# Sequence variants of a minibinder against an MmyB-like ligand-binding domain

The binder covered a mostly helical surface of the target, an MmyB-like transcription regulator ligand-binding domain-containing protein from Streptosporangiaceae. This surface joined the target's N-terminus to a stretch much later in its chain, and it presented aliphatic, aromatic and charged side chains. The binder, an 83-residue minibinder, met it mainly through helix 2, with a smaller contact from helix 1.

Target sequence: MNSSKILGDFLRDRRSGGGYGPRWRDWADPCLQRLIDGWYGVPVLLCDPLMNVCAANDLGAALLSGLRHTDNLFKLIFLDPAARDFFTEWPHIAAAATDVLHSIAAQGHHPGLTALLGELAEQSQEFRRMWAGHDVSSDARRVKRLRHPAVGELTLFCDVLDVVRLPGHHVLALQAEPGSPSEQALALLGSLAATAN

Starting binder sequence: GLTEEERKKIQRELLEEDLDRVNTALDSKDEKEDEVQYDLDNNDDLDDDEREDLEEKIRAIQINKAILEISKTVMEQILEELN

Modelled complex:
């Protein structure tokens, strides 16, 4: 497939139009959902190969509360107006995300990849700049420094686990260091989410 | 402060620099694609696995170029709006 056909397919898809709501609520694996629901004190997200959010535990959903693009982590990074406030080291996060997208593209054709990349390229100036300038791989940092509107600053360690029975799917677990202010902030976040009941 | 025309001139210049980067990246990808395609077309010593690897490399380059072309189209549209 050449670049002209890929561009044509993208332009055709744009004419279809339509906004899509969060799709991670349509995913139904009750056993995996119960597993991640048991991870107390840890925000957990389940993502597909394109980083669409397929599932989250309560604390994971609470961590993303206040963001608009919670259905896909790449869209959250590049398209959410609150992303630069949420990720205090946003340029590093965005560069690492761009490296991951290049890596996915290098592994062959993936359904939905071209549409995702096209949407990012259409709507984000910084994505366009980073995609064009990508010549050097950068390592994703395990440590994520975030600022949450309800609980303030969080320093979390993101561990990525492969889901063997769902190839290409990942569990992202974001743990605070025990005894840290971030652990207290996550506990507060969980309490605030629970009192909404 | 800046007038409307001065602001648009600065925006145009910055966008033209970004477009130059995109065009340079496209030229680089074209050159790399030609190199890989030449090897694929002319190297009789490739086994099936090696041939598959080069073909996947071509597809990856083509996806990258397609996204650069989308970026170029968007930048050209914005430049037209600034005229």
């Amino acid at each position: 497939m050449n670049s002209s056909k890929i561009l044509g397919d993208f332009l055709r898809d744009r004419r279809s139009g339509g906004g899509y709501g969060p799709r991670w609520r349509d995913w139904a694996d009750p056993c995996l959902q119960r597993l991640i629901d048991g991870w107390y004190g840890v925000p957990v997200l389940l993502c597909d190969p394109l980083m669409n959010v397929c599932a989250a535990n309560d604390l994971g959903a609470a961590l993303l509360s206040g963001l608009r693009h919670t259905d896909n982590l790449f869209k959250l990074i590049f398209l959410d107006p609150a992303a630069r406030d949420f990720f205090t080291e946003w340029p590093h996060i965005a560069a690492a995300a761009t490296d991951v997208l290049h890596s996915i593209a290098a592994q062959g054709h993936h359904p939905g990849l071209t549409a995702l990349l096209g949407e990012l390229a259409e709507q984000s100036q910084e994505f366009r700049r980073m995609w064009a300038g990508h010549d050097v791989s950068s390592d994703a940092r395990r440590v994520k420094r975030l600022r949450h509107p309800a609980v303030g600053e969080l320093t979390l360690f993101c561990d990525v686990l492969d889901v063997v029975r769902l190839p290409g799917h990942h569990v992202l677990a974001l743990q605070a260091e025990p005894g840290s202010p971030s652990e207290q902030a996550l506990a507060l976040l969980g309490s605030l989410a629970a009192t909404a009941n | 402060g800046l007038t409307e025309e001065e602001r648009k001139k600065i925006q145009r210049e910055l966008l033209e620099e970004d477009l130059d980067r995109v065009n340079t990246a496209l030229d680089s990808k074209d050159e790399k694609e030609d190199e890989v395609q030449y090897d694929l077309d002319n190297n009789d010593d490739l086994d099936d696995d090696e041939r598959e690897d080069l073909e996947e490399k071509i597809r990856a380059i083509q996806i990258n170029k397609a996204i650069l072309e989308i970026s170029k189209t968007v930048m050209e549209q914005i430049l037209e709006e600034l005229n």

The structures and the effect of every mutation were computed, not measured. Each design was built on the best one so far, called the incumbent, and compared with it.

## 1. I67R and V74A

The first design changed two hydrophobic residues on binder helix 2. I67 had rested against target L117 and W131, and V74 against target E122 and R128. The prediction for the pair was that binding went sharply down, so the starting design remained the incumbent.

The variant could not be placed reliably on the target. A charged arginine was probably a poor match for the leucine and tryptophan surface, and alanine offered less packing than valine, but the two effects were not separated.

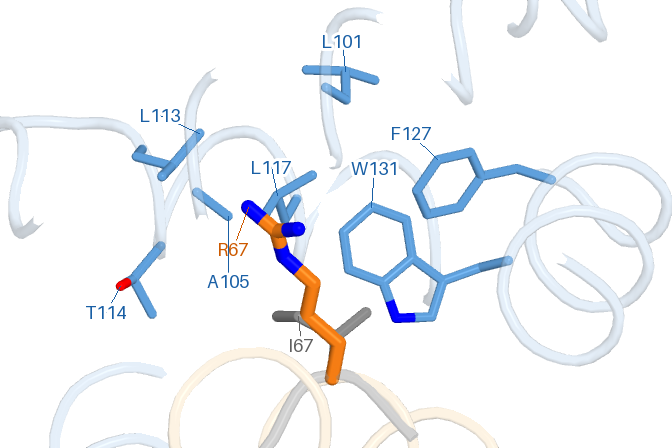
I67R laid onto the earlier design's pose, with the old side chain in gray, the new one in orange, and target residues including L113, L117, F127 and W131 in blue. Dashes in these pictures mark polar contacts in a single prediction; only those that persist from model to model count as bonds in the text.

## 2. N64S and L68Q

On binder helix 2, N64 had both packed against and hydrogen-bonded to target W131, while L68 had touched target W131 and A132. With both mutations in place, binding was expected to decrease relative to the incumbent, and neither was kept.

No dependable bound arrangement emerged. Serine may have been too short to preserve the hydrogen bond, and glutamine too polar to replace leucine, although either mutation could have caused the loss.

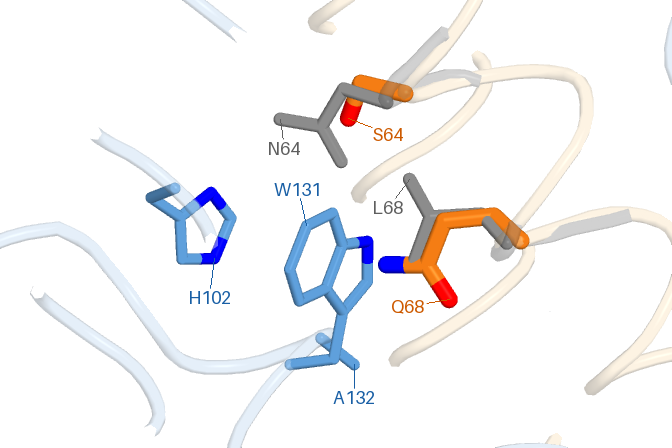
N64S and L68Q laid onto the earlier design's pose, with target H102, W131 and A132.

## 3. I63L

Binder I63, on helix 2, had only grazed target I6, A105 and L117. For the I63L variant, the predicted affinity improved, and this design became the incumbent.

The leucine settled against target L113, T114 and L117. Leucine has the same size as isoleucine but branches one carbon farther from the backbone, which probably placed its bulk closer to this largely nonpolar patch.

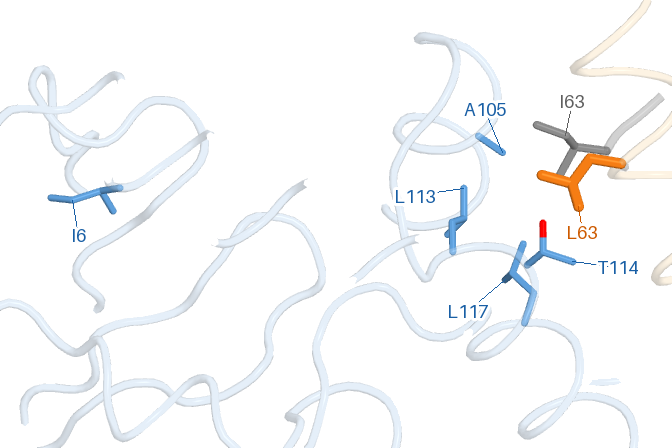
I63L with target I6, A105, L113, T114 and L117.

## 4. I78E

Near the end of helix 2, binder I78 had made only marginal contact with target R128. Modelled binding after I78E was much stronger, and the mutation was carried forward alongside I63L.

The glutamate formed a salt bridge with target R128. The gain probably came from giving the arginine's positive charge a partner, which isoleucine could not supply.

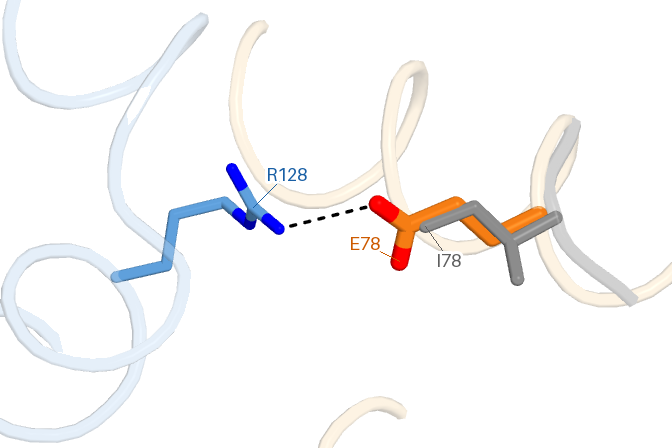
I78E with target R128.

## 5. M75D

One helical turn earlier, binder M75 had lain against the same target arginine, R128. The computed call for M75D was that binding went down, and the incumbent was retained.

The aspartate formed a salt bridge with target R128, and binder D18 gained a hydrogen bond to target Q125. These polar contacts apparently did not repay the loss of methionine's packing. With binder E78 already paired to the arginine, a second acid nearby may also have added little.

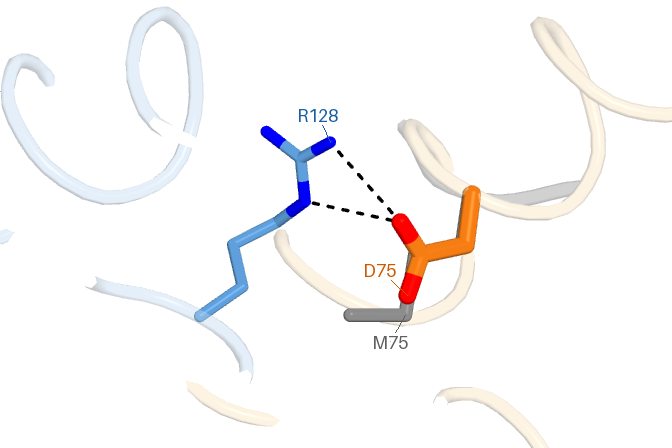
M75D with target R128, the old binder laid onto the new pose.

## 6. I70Y

In the incumbent, I70 on binder helix 2 touched target A121. Once tyrosine was substituted, binding was expected to stay about level, and the mutation was not adopted.

The tyrosine leaned on target E122 instead. The larger side chain seemed to be tolerated, exchanging one contact for another without a net benefit.

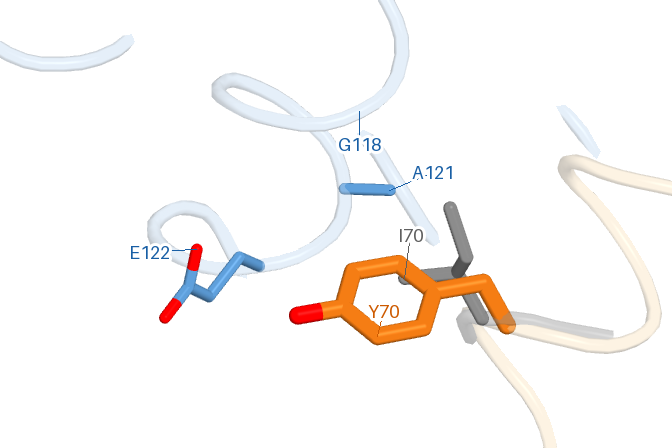
I70Y with target G118, A121 and E122.

## 7. L68F

This design put an aromatic ring at binder position 68, where leucine had contacted target W131 and A132. The predicted affinity declined steeply, and leucine was kept.

Phenylalanine touched the same two target residues, and binder I70 gained a contact with target E122, so the contacts did not explain the loss. One possibility was that the rigid, bulkier ring fitted less well beside the tryptophan.

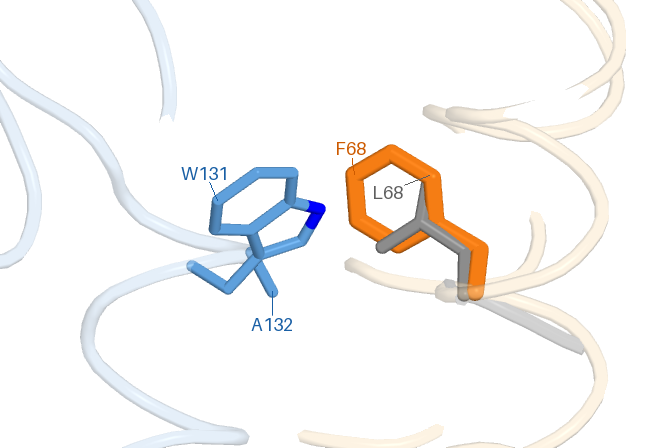
L68F with target W131 and A132.

## 8. D18M and E78L

Two binder acids were replaced with hydrophobic residues. D18, on helix 1, had packed against target R129 and formed a salt bridge with it, while E78, on helix 2, had paired with target R128. Binding after these mutations was predicted to be much weaker, and the incumbent stood.

The variant's position on the target was uncertain. Removing the charge partners of both arginines was the likely cause. This agreed with design 4 for position 78, but the share due to D18M was unknown.

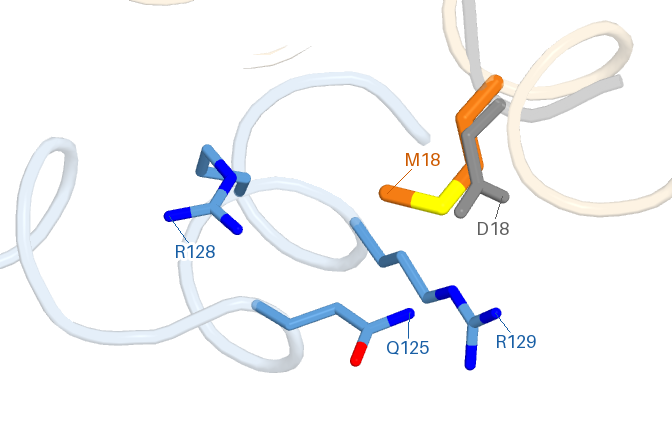
D18M laid onto the earlier design's pose, with target Q125, R128 and R129.

## 9. L63N

Binder L63 had nestled against target A105, L113, T114 and L117 in the incumbent. The prediction for L63N put binding far down, and the mutation was discarded.

The asparagine held no consistent contact with the target. Its shape resembles that of leucine, but its polar amide was presumably unsuited to a patch that favored hydrophobic packing.

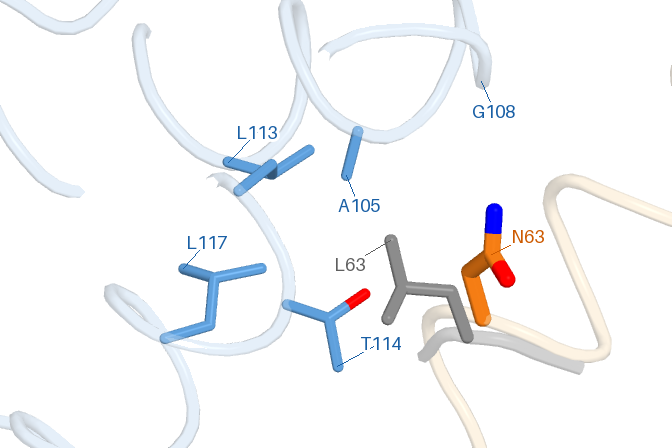
L63N with target A105, L113, T114 and L117.

## 10. N64L

The opposite exchange was made at the next binder position, where N64 had lain against target W131 and hydrogen-bonded to it. With N64L in place, binding was expected to fall far below that of the incumbent, so asparagine was retained.

No trustworthy pose was obtained. A leucine side chain can pack but cannot form hydrogen bonds, which suggested that the polar contact with the tryptophan mattered. The loss in design 2, which included the shorter serine here, was compatible with that reading.

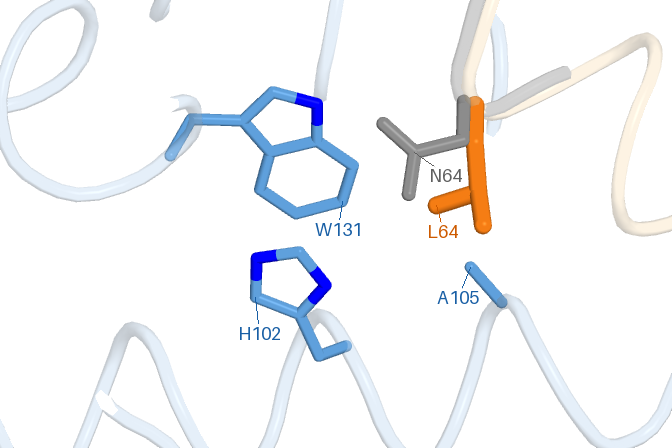
N64L with target H102, A105 and W131.

## 11. I70W

Binder I70, in contact with target A121, was replaced with tryptophan. For this variant, the computed affinity held roughly steady, and the incumbent was unchanged.

The tryptophan spread across target L7, F10, L11, G118, A121 and E122, and hydrogen-bonded to the backbone of G118. Elsewhere, binder A60 lost its contact with target A106. Accommodating the ring may have shifted the binder enough to offset the local gains. As with tyrosine, extra bulk here brought no predicted advantage.

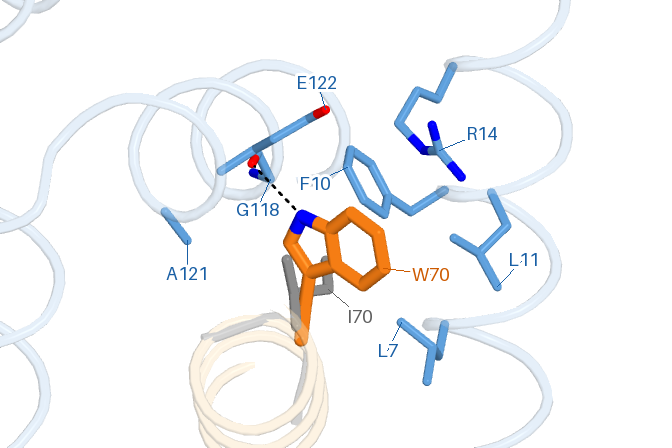
I70W with target residues including L7, F10, L11, G118, A121 and E122, the old binder laid onto the new pose.

## 12. L14E and A60Y

Binder L14, on helix 1, had made no lasting contact with the target, while A60, on helix 2, had touched target A106. Predicted binding after L14E and A60Y was stronger. Both joined I63L and I78E in the new incumbent.

Binder E14 formed a salt bridge with target R129. Binder Y60 rested on target A105 and A106 and hydrogen-bonded to target H102. The glutamate complemented a positive charge, and the two small alanines plausibly left room for a ring with a polar tip. Either mutation, or both, could have produced the gain.

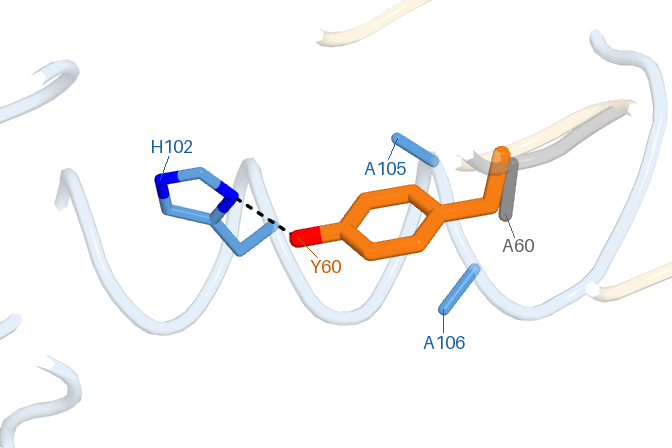
A60Y with target H102, A105 and A106, the old binder laid onto the new pose.

## 13. E56R and Y60K

Two basic residues were introduced on binder helix 2. E56 had lacked a stable target contact, whereas Y60 had hydrogen-bonded to target H102 and covered A105 and A106. The computed call was that binding went down markedly, and neither mutation was kept.

Binder R56 likewise found no steady partner. K60 still touched the two target alanines but made no hydrogen bond to H102. Losing that bond and the aromatic ring was a plausible cause, although the charge reversal at position 56 could also have contributed.

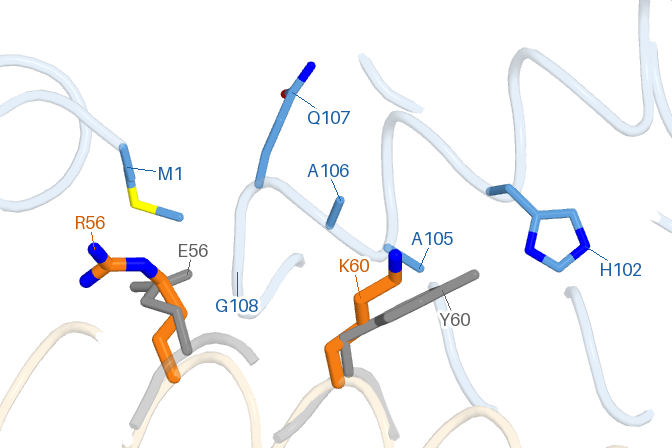
E56R and Y60K with target residues including H102, A105, A106 and Q107.

## 14. L68V and M75E

On binder helix 2, L68 had packed against target W131 and A132, and M75 against target R128. Once both were mutated, binding was expected to decrease, and the incumbent was retained.

The shorter valine reached only target A132, while the glutamate lay along target R128 and formed a salt bridge with it. Binder D18 gained a hydrogen bond to target Q125, and binder N64 gained a backbone hydrogen bond with target W131, but binder V74 lost contact with R128. Reduced packing may have outweighed the new polar contacts. The two mutations were not separated, although design 5 had also fared worse with an acid at position 75.

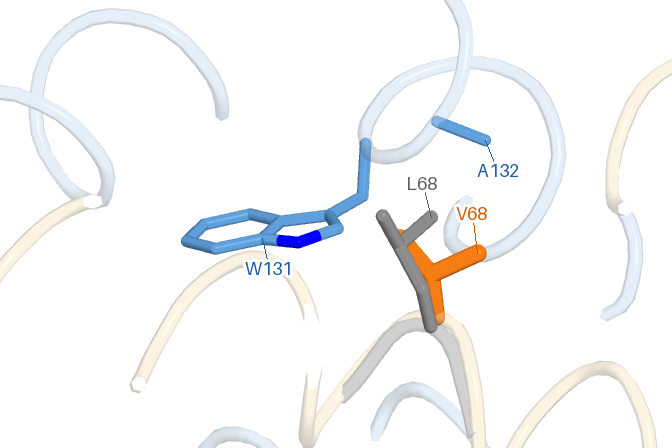
L68V with target W131 and A132.

## 15. Q62E and E69R

On binder helix 2, Q62 had hydrogen-bonded to the backbone of target M1, and E69 had no persistent target contact in the incumbent. For the double variant, the modelled affinity was essentially unchanged, and the mutations were not carried forward.

Neither new side chain engaged the target consistently. The lost hydrogen bond was probably worth little, perhaps because it involved a loop at the very end of the target chain.

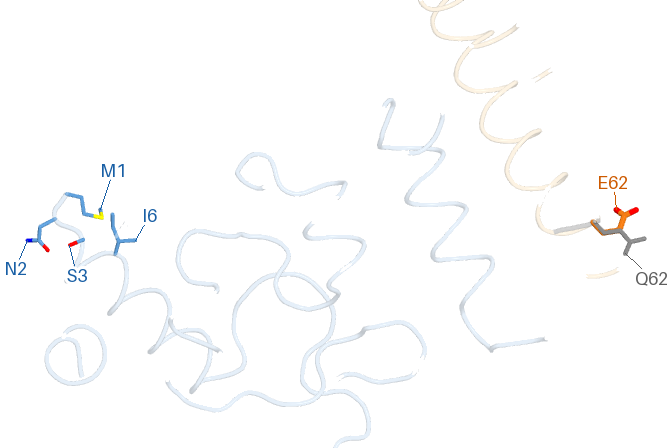
Q62E with target M1, N2, S3 and I6.

## 16. A66V

Binder A66, on helix 2, had sat against S3 and I6 of the target's N-terminal helix. Binding after A66V was predicted to be about the same, so alanine stayed.

Valine kept both contacts and also reached target L7. There appeared to be room for it, but the added packing may have been too small to matter, or offset by valine's lower preference for helices.

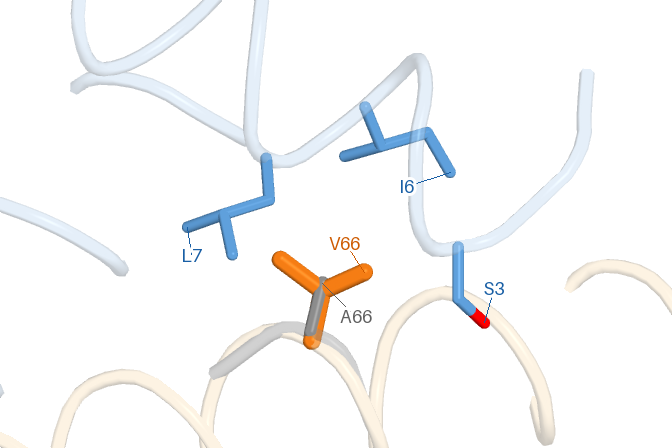
A66V with target S3, I6 and L7.

## 17. R59D

This mutation reversed the charge of binder R59, a helix 2 residue with no regular partner on the target. The prediction was that binding stayed flat, and the incumbent was kept.

The aspartate made no sustained target contact either, which probably explained the position's indifference to charge.

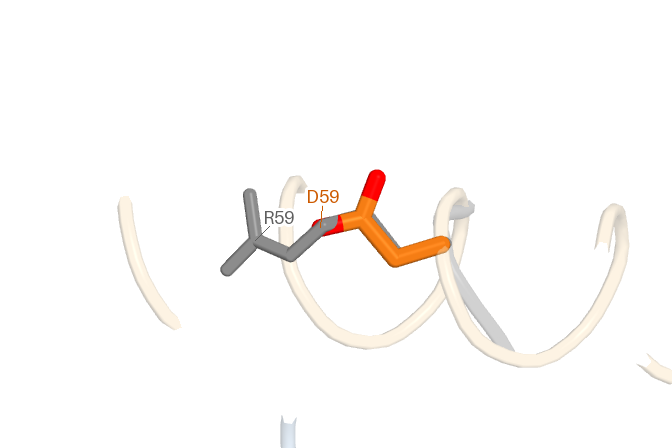
R59D, with no target residue close enough to be drawn.

## The best design and what the predictions favor

Design 12 ranked best overall. It carried L14E, A60Y, I63L and I78E, its interface was predicted with confidence, and its computed binding was far better than that of the starting design.

Final binder sequence: GLTEEERKKIQREELEEDLDRVNTALDSKDEKEDEVQYDLDNNDDLDDDEREDLEEKIRYIQLNKAILEISKTVMEQELEELN

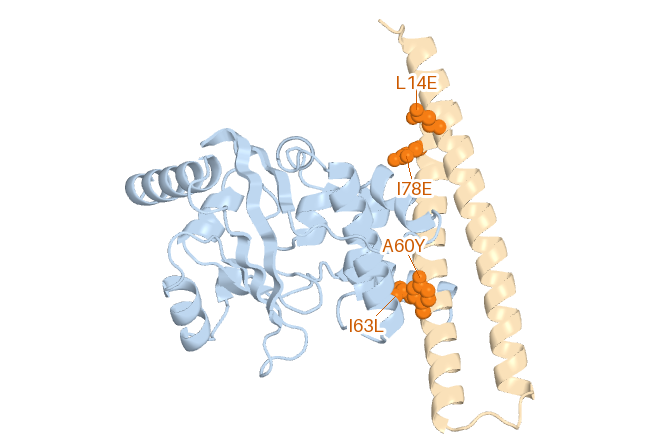
The whole final complex, with the target in pale blue, the binder in pale orange, and the side chains changed by L14E, A60Y, I63L and I78E as orange spheres.

The predictions favor a binder helix with a closely fitted hydrophobic face. Binder position 63 prefers leucine against target L113, T114 and L117. Around target W131, the favored binder residues are a hydrogen-bonding asparagine at 64, a leucine at 68 and probably a nonpolar side chain such as isoleucine at 67. Tyrosine at 60 appears to suit target H102, A105 and A106, although positions 60 and 67 were changed only in double mutants.

At the target's arginines, the predictions favor both charge pairing and packing. Target R128 is best served by glutamate at binder position 78, with M75 and probably V74 kept nonpolar. Acids at binder positions 14 and 18 complement target R129, though neither was tested alone.

The changes to avoid are a polar residue such as asparagine at 63, loss of the hydrogen bond at 64, phenylalanine at 68 and an acid at 75. Paired mutations also caution against positive charge at 60 or 67 and against smaller or polar residues at 68. Extra bulk at 66 or 70 and charge changes at 59, 62 and 69 offer no predicted gain.